Client: The target is glutamyl-tRNA amidotransferase from the Parcubacteria group.

Target sequence: MLQDTIAKELHEAMAAKNELRLSVFRLLSAAIHNREISERTKRRAGVALSDEEILQVVRGEMKKRNDAVEAYAAGGRHEAAAREREEAAVLALLLPPELSDAELAVFVEEGMRALGASSEAPSFGKLMGWLKGRVLGRASGERVLAAARKRLADA

Starting minibinder: DRYLRRYQRMLKRAGRFAKKLAKKGKKKGNPPLSAIAWRKASNMLYDFIAKVKAGDDGDDEDDEEEDNALIDAIIEELQ

Computed backbone of the complex, before any changes:
């Protein structure tokens, strides 16, 4: 489970006194905890986050660092920008490998077959919903959207 | 639940800290401060979680004067 991997990474970063990794996994652990509290309140029960929910947290933490890179660079603070970029790179290692364009196309074809009737292509909304459940964040929403639009235009 | 109340209080304090830091940075014309604000708030929350995990059952006092002084120090350091 990804949550166990993250706990192990935090422990190892502490033991190695790795400042970069410690900063990353310390703040990621806090973000996961914040998500756990939010879900506990909504569902009124103890909650173990799924790997998908944890990946959502990881992507949010990456966005924060990428936004900080842009802000620091715009302010001429290039060393700080580089540190934020390094943290984002550590977080990126927790993500599953990104699908190649060819791999994404295979998923799109799968969705077309699973949702298609004889002579009818599925709606864009149905195909996007299907892909969202299968791609599981291994491609950006923008890439998935573009692939779906292209395929439906060719149908 | 006492932990949930303590956590929510700290979350509120961290949010106010981040908002003040970002707002004061705009007035000083320092755009990196909005990017920094989330990190400072996140560290406050992590420190709180670690404190509770270590068995601290104390009162989580909101010290706005201390927070304002820290905000001013961060802004000065970035000058």

Consultant: Every structure and binding outcome here comes from computation rather than measurement.

Client: What does Y7D/R39H do? In binder helix 1, Tyr7 touches the target's His33, Asn34 and Ile37, hydrogen-bonding to Asn34. In helix 2, Arg39 meets target Leu27 and, despite nearby Arg65, forms salt bridges with Glu84 and Glu87.

Consultant: Predicted affinity falls sharply, and no reliable binding mode emerges. Aspartate lacks the ring, while histidine is short and mostly uncharged, so either could be responsible.

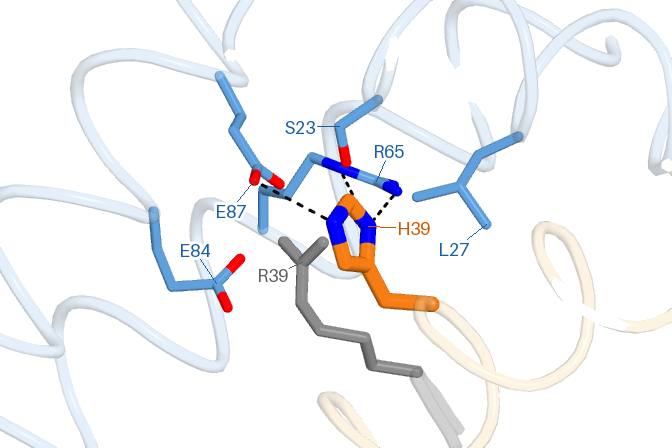
R39H, with the old side chain gray, the new one orange, and target residues including Glu84 and Glu87 blue. Throughout, dashed lines are the polar contacts of just the one model drawn; the description keeps to bonds found in a majority of the models.

Client: And G15K/N43M? Gly15 in helix 1 has no lasting target contact, and Asn43 in helix 2 grazes target Leu27.

Consultant: This is predicted to boost binding and becomes the parent, the design later rounds build on. Lys15 finds no steady partner, Met43 still only grazes Leu27, and binder Tyr46 loses target Ala30. The contacts don't explain the gain, though both new residues favor helices more.

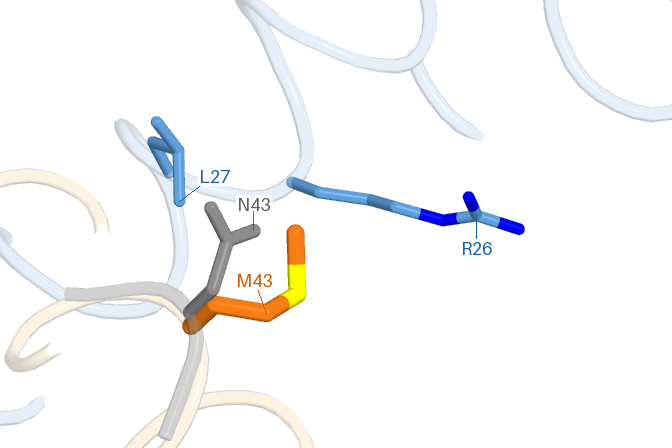
N43M beside target Arg26 and Leu27.

Client: What about Y7A/R39W? Tyr7 hydrogen-bonds to target Asn34, and Arg39 now bonds to target Ser23 as well as the glutamates.

Consultant: It is expected to be a much weaker binder, with no dependable placement. Alanine presumably leaves a gap, and tryptophan offers bulk without charge.

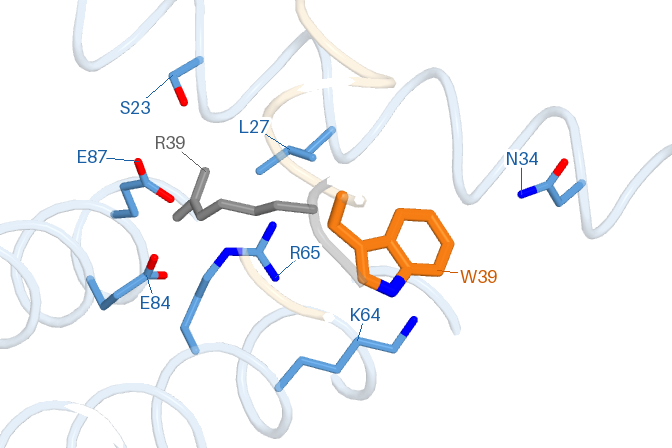
R39W with target Ser23, Arg65, Glu84 and Glu87.

Client: How does L4H/Y46K fare? Leu4 in helix 1 rests against target Ile37, and Tyr46 in helix 2 against target Arg26.

Consultant: The pair is predicted to be very damaging, leaving the docking uncertain. Histidine may spoil a hydrophobic contact, and Arg26 may repel lysine.

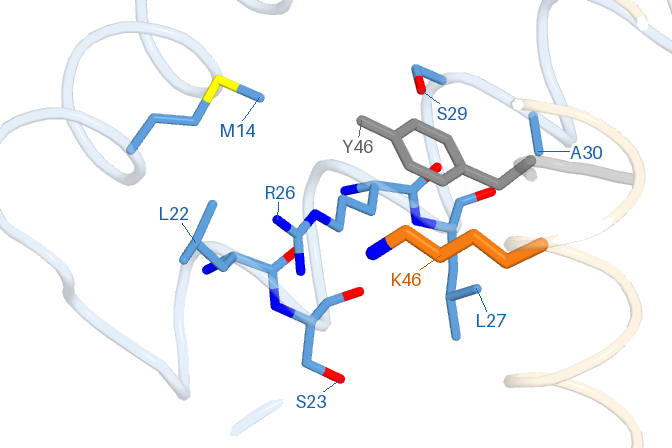
Y46K overlaid on the parent's pose, near target Arg26, Leu27 and Ala30.

Client: And L78N, in helix 3? Leu78 only brushes target Arg77.

Consultant: Predicted affinity rises, making this the parent. Asn78 hydrogen-bonds to Arg77, while binder Pro31 gains target Ala71 and Ala74, and binder Pro32 gains Gly75. An amide probably suits this charged neighbor better than a hydrocarbon does.

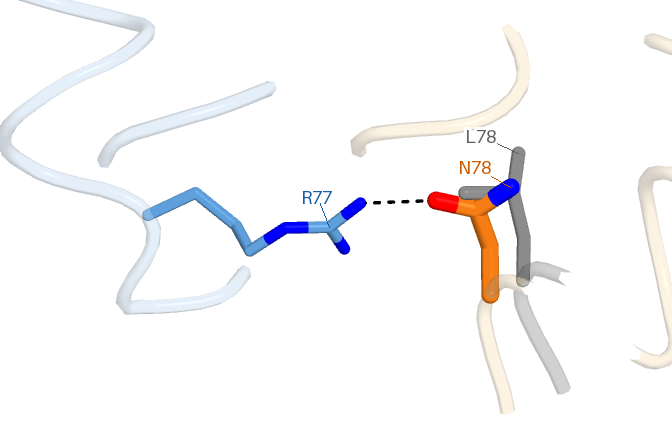
L78N beside target Arg77.

Client: What does R39F do alone? Arg39 still contacts target Ser23, Leu27, Glu84 and Glu87.

Consultant: It is predicted to diminish binding greatly, and no convincing complex forms. This isolates position 39: phenylalanine can make neither the salt bridges nor the hydrogen bond, which likely anchor the binder.

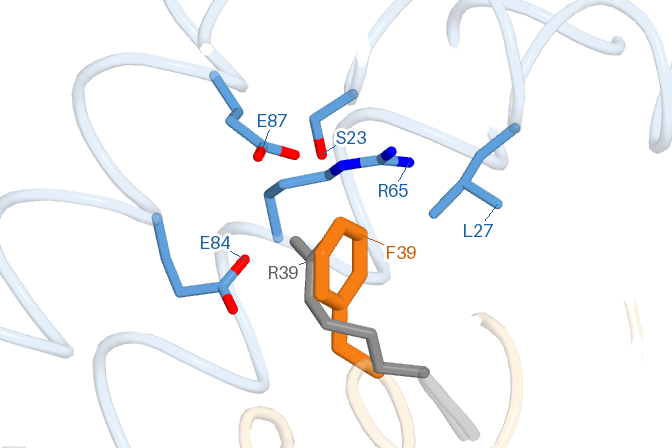
R39F overlaid on the parent's pose, near target Ser23, Glu84 and Glu87.

Client: What about W38D/L70E? Trp38 in helix 2 lies against target Lys64, Arg65 and Ala68. Leu70 in helix 3 has no stable target contact.

Consultant: The pair is predicted to be beneficial and is carried forward. Neither new residue touches the target consistently, so contacts don't account for it. Added negative charge may complement Lys64 and Arg65 from a distance, but neither substitution can be credited alone.

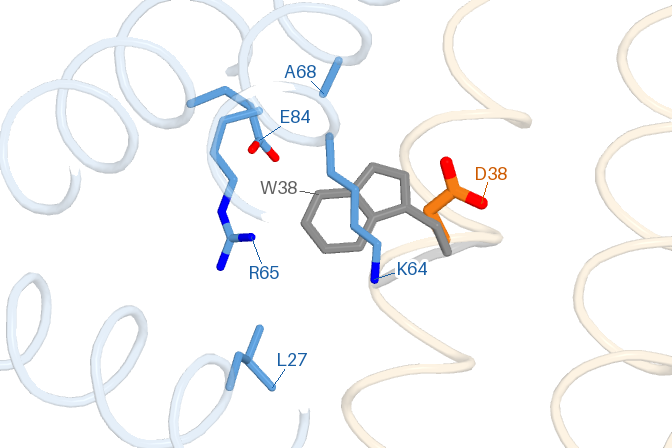
W38D with target Lys64, Arg65 and Ala68.

Client: And P32I? Pro32, early in helix 2, nestles among target Ala71, Tyr72, Gly75 and Arg77.

Consultant: Predicted affinity falls. Ile32 keeps only Tyr72 and Arg77, suggesting that proline's compact ring fits better where the target's helix gives way to a loop.

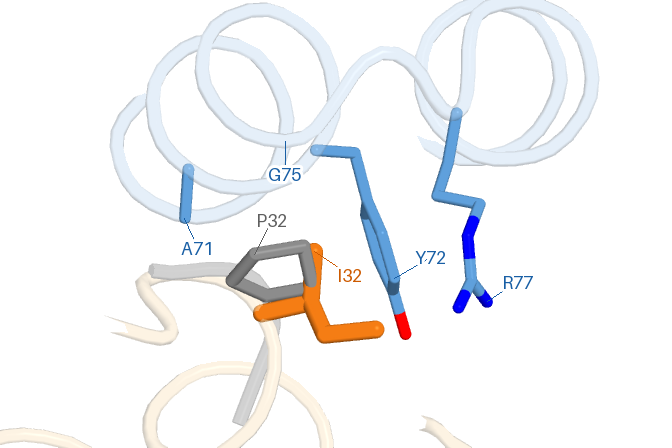
P32I with target Ala71, Tyr72, Gly75 and Arg77.

Client: What of P32I/N78L, changing that proline along with the asparagine bonded to target Arg77?

Consultant: This is predicted to be strongly deleterious. Ile32 holds target Ala71 and Tyr72, and Leu78 has a backbone hydrogen bond with Arg77. Despite gains elsewhere, binder Tyr7 and Pro31 lose contacts. The drop exceeds that for P32I alone, supporting asparagine at 78.

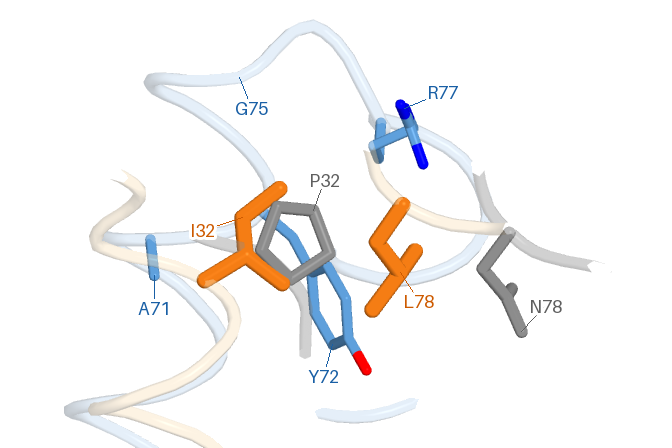
P32I/N78L with target Ala71, Tyr72, Gly75 and Arg77.

Client: How about Y46A/I49V, in helix 2? Tyr46 now hydrogen-bonds to target Arg26 and touches Ala30, while Ile49 covers target Ala30 and His33.

Consultant: It is expected to be a far weaker binder. Ala46 only skims the surface, Val49 retains just His33, and binder Pro31 and Pro32 lose contacts. Shrinking both side chains probably leaves Ala30 poorly covered.

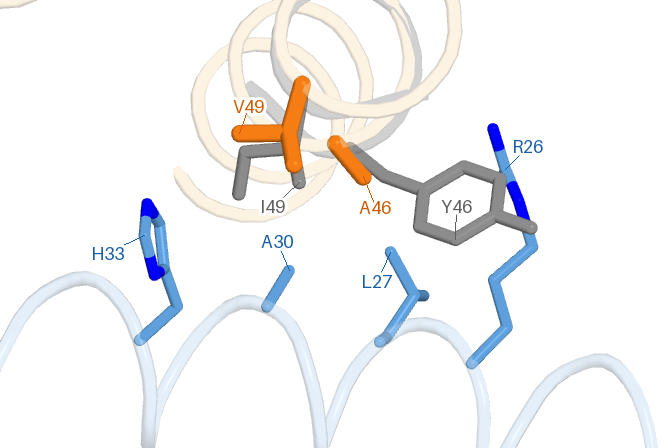
Y46A/I49V with target Arg26, Leu27, Ala30 and His33.

Client: And P32D, at the proline beside target Ala71, Tyr72, Gly75 and Arg77?

Consultant: Predicted affinity falls steeply. Asp32 scarcely reaches target Ala71 and Ala74, and the binder shifts, making new helix 2 contacts while its Leu4 leaves target Ile37 and its Tyr7 leaves His33. A charge seems ill suited to this largely nonpolar patch.

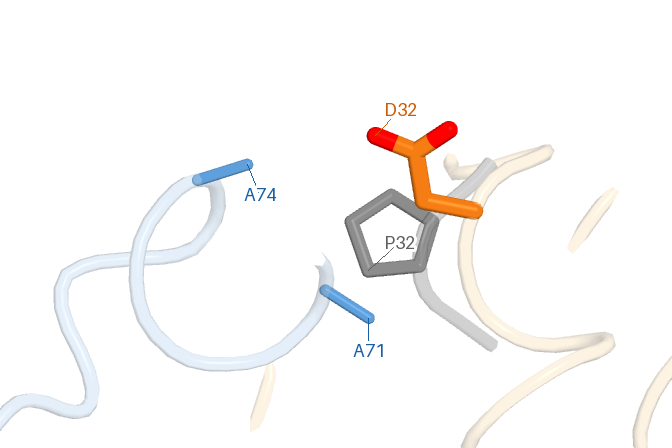
P32D near target Ala71 and Ala74, with the parent overlaid on the new pose.

Client: What does Y3N/R39H do? Tyr3 in helix 1 leans on and hydrogen-bonds to target His33, and Arg39 holds target Ser23, Glu84 and Glu87.

Consultant: It is predicted to be severely damaging, with no trustworthy arrangement. That matches the other Arg39 replacements, although the shorter Asn3 may contribute.

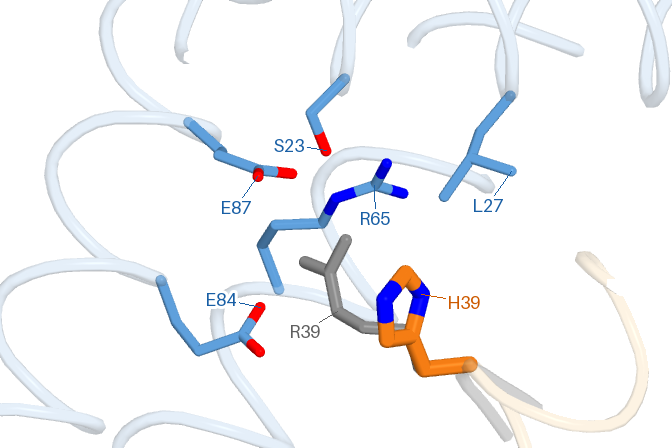
R39H overlaid on the parent's pose, near target Ser23, Glu84 and Glu87.

Client: And A22I/P32A? Ala22 in helix 1 has no regular target partner, while Pro32 fills the patch around target Tyr72.

Consultant: This is predicted to diminish binding. Ile22 gains no partner, Ala32 keeps only Tyr72, and binder Pro31 and Ser42 lose target Ala71 and Leu27, respectively. Alanine may be too small here, though its effect isn't isolated.

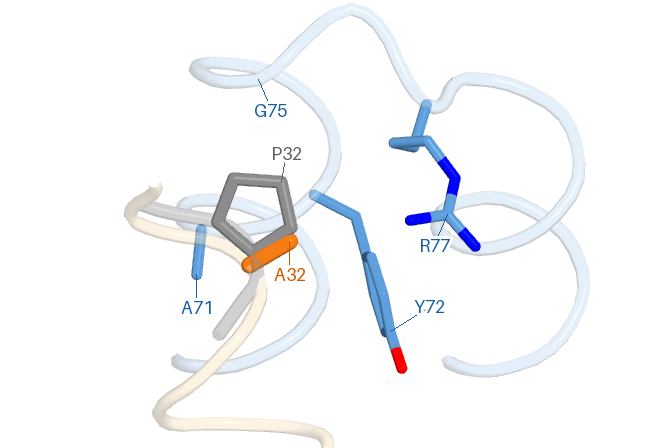
P32A with target Ala71, Tyr72, Gly75 and Arg77.

Client: What about R39D/N78E? Arg39 pairs with the target's glutamates, and Asn78 with its Arg77.

Consultant: Predicted affinity falls a long way, and the binder cannot be placed reliably. Asp39 would face like charges, a repulsion that plausibly outweighs any attraction between Glu78 and Arg77.

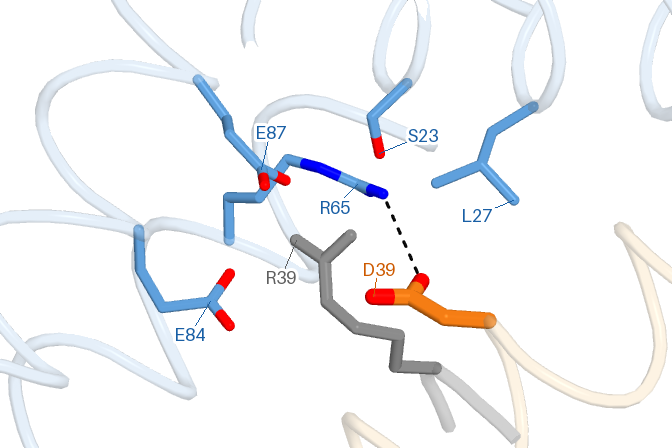
R39D with target Ser23, Arg65, Glu84 and Glu87.

Client: How does I36Y/N78Q fare? Ile36 in helix 2 sits against target Tyr72, and Asn78 bonds to target Arg77.

Consultant: The pair is predicted to be highly deleterious. Gln78 preserves the hydrogen bond, but Tyr36 hardly meets Tyr72, and binder Tyr7 and Pro31 lose packing. Either larger side chain could be nudging the binder out of position.

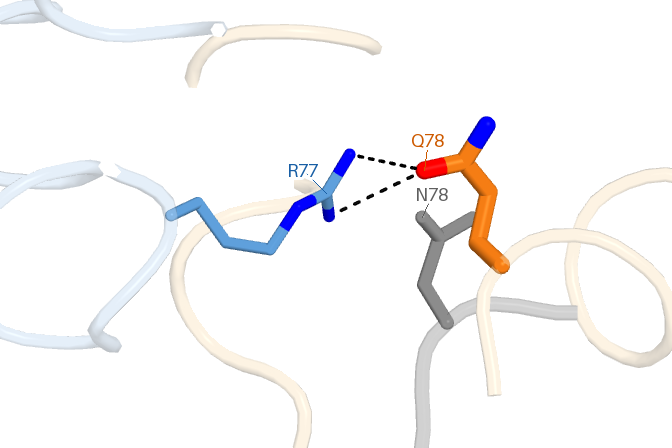
N78Q beside target Arg77.

Client: And Q8R/P32I? Gln8 in helix 1 lightly brushes target Thr41, and Pro32 contacts target Ala71, Tyr72, Gly75 and Arg77.

Consultant: It is expected to be a weaker binder. Arg8 gains a hydrogen bond to Thr41, but Ile32 misses Ala71 and binder Ile36 loses Tyr72. The new bond apparently cannot make up for replacing proline.

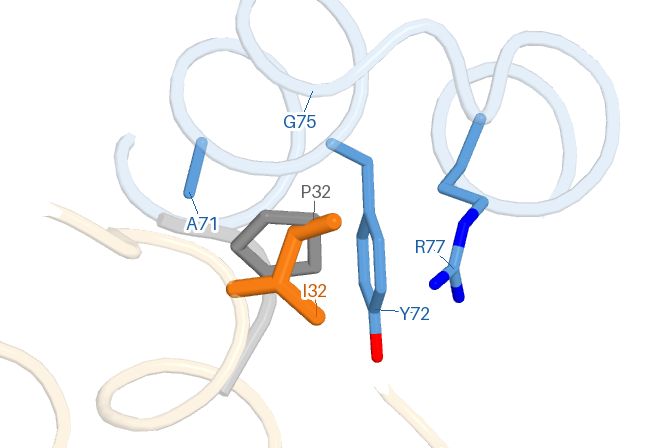
P32I among target Ala71, Tyr72, Gly75 and Arg77.

Client: What about Y7W/A35S? Tyr7 spans target His33, Asn34 and Ile37, and Ala35 in helix 2 tucks against target Ala68 and Tyr72.

Consultant: This is predicted to diminish binding substantially. Trp7 touches the same residues without the Asn34 hydrogen bond, Ser35 merely grazes Ala68, and binder Pro31 and Pro32 lose contacts. The missing bond or the hydroxyl in a snug nonpolar spot could each matter.

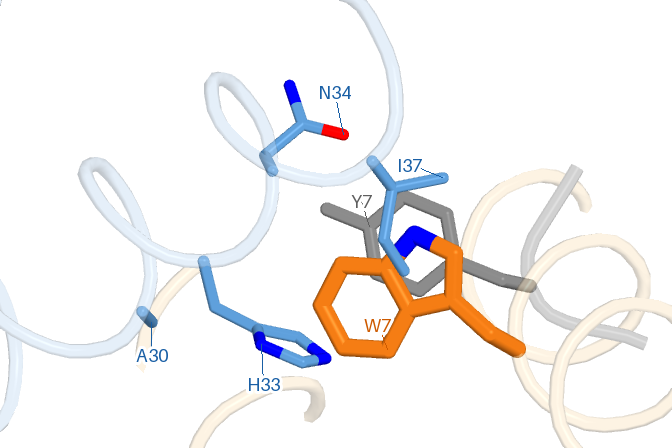
Y7W with target Ala30, His33, Asn34 and Ile37.

Client: Which design comes out best?

Consultant: The parent from round seven, carrying G15K/W38D/N43M/L70E/L78N, is expected to be a much stronger binder than the start, and its interface is modelled with confidence.

Final sequence: DRYLRRYQRMLKRAKRFAKKLAKKGKKKGNPPLSAIADRKASMMLYDFIAKVKAGDDGDDEDDEEEDNAEIDAIIEENQ

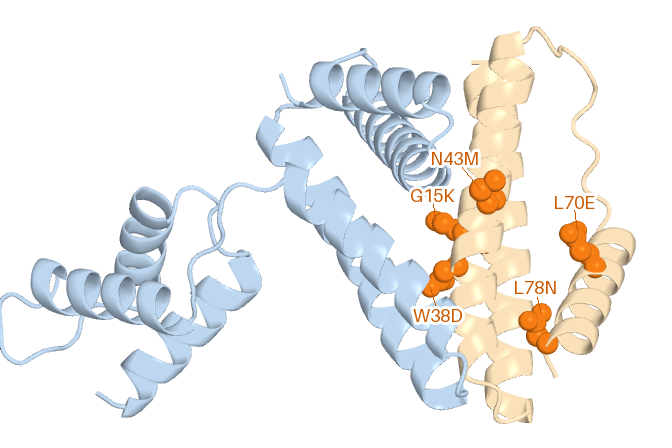
The final complex, with the target pale blue, the binder pale orange and side chains that differ from the start as orange spheres.

Client: So what does this target want from a binder?

Consultant: The predictions favor arginine at binder position 39, reaching target Ser23, Glu84 and Glu87, proline at 32 against the patch around target Tyr72, and asparagine at 78 for target Arg77. Single substitutions support all three.

Evidence from paired substitutions is less direct. It favors tyrosines at 3, 7 and 46, which combine packing with hydrogen bonds to target His33, Asn34 and Arg26, respectively. It also favors the binder's nonpolar Leu4, Ala35, Ile36 and Ile49. Binder Met43 ends up against target Leu27, and position 38 needs no large aromatic ring.

The predictions argue against removing the positive charge at 39, replacing Pro32, especially with aspartate, and shrinking 46 and 49 together. Extra bulk or an added hydrogen bond at the edge is not expected to substitute for those matches of charge and shape.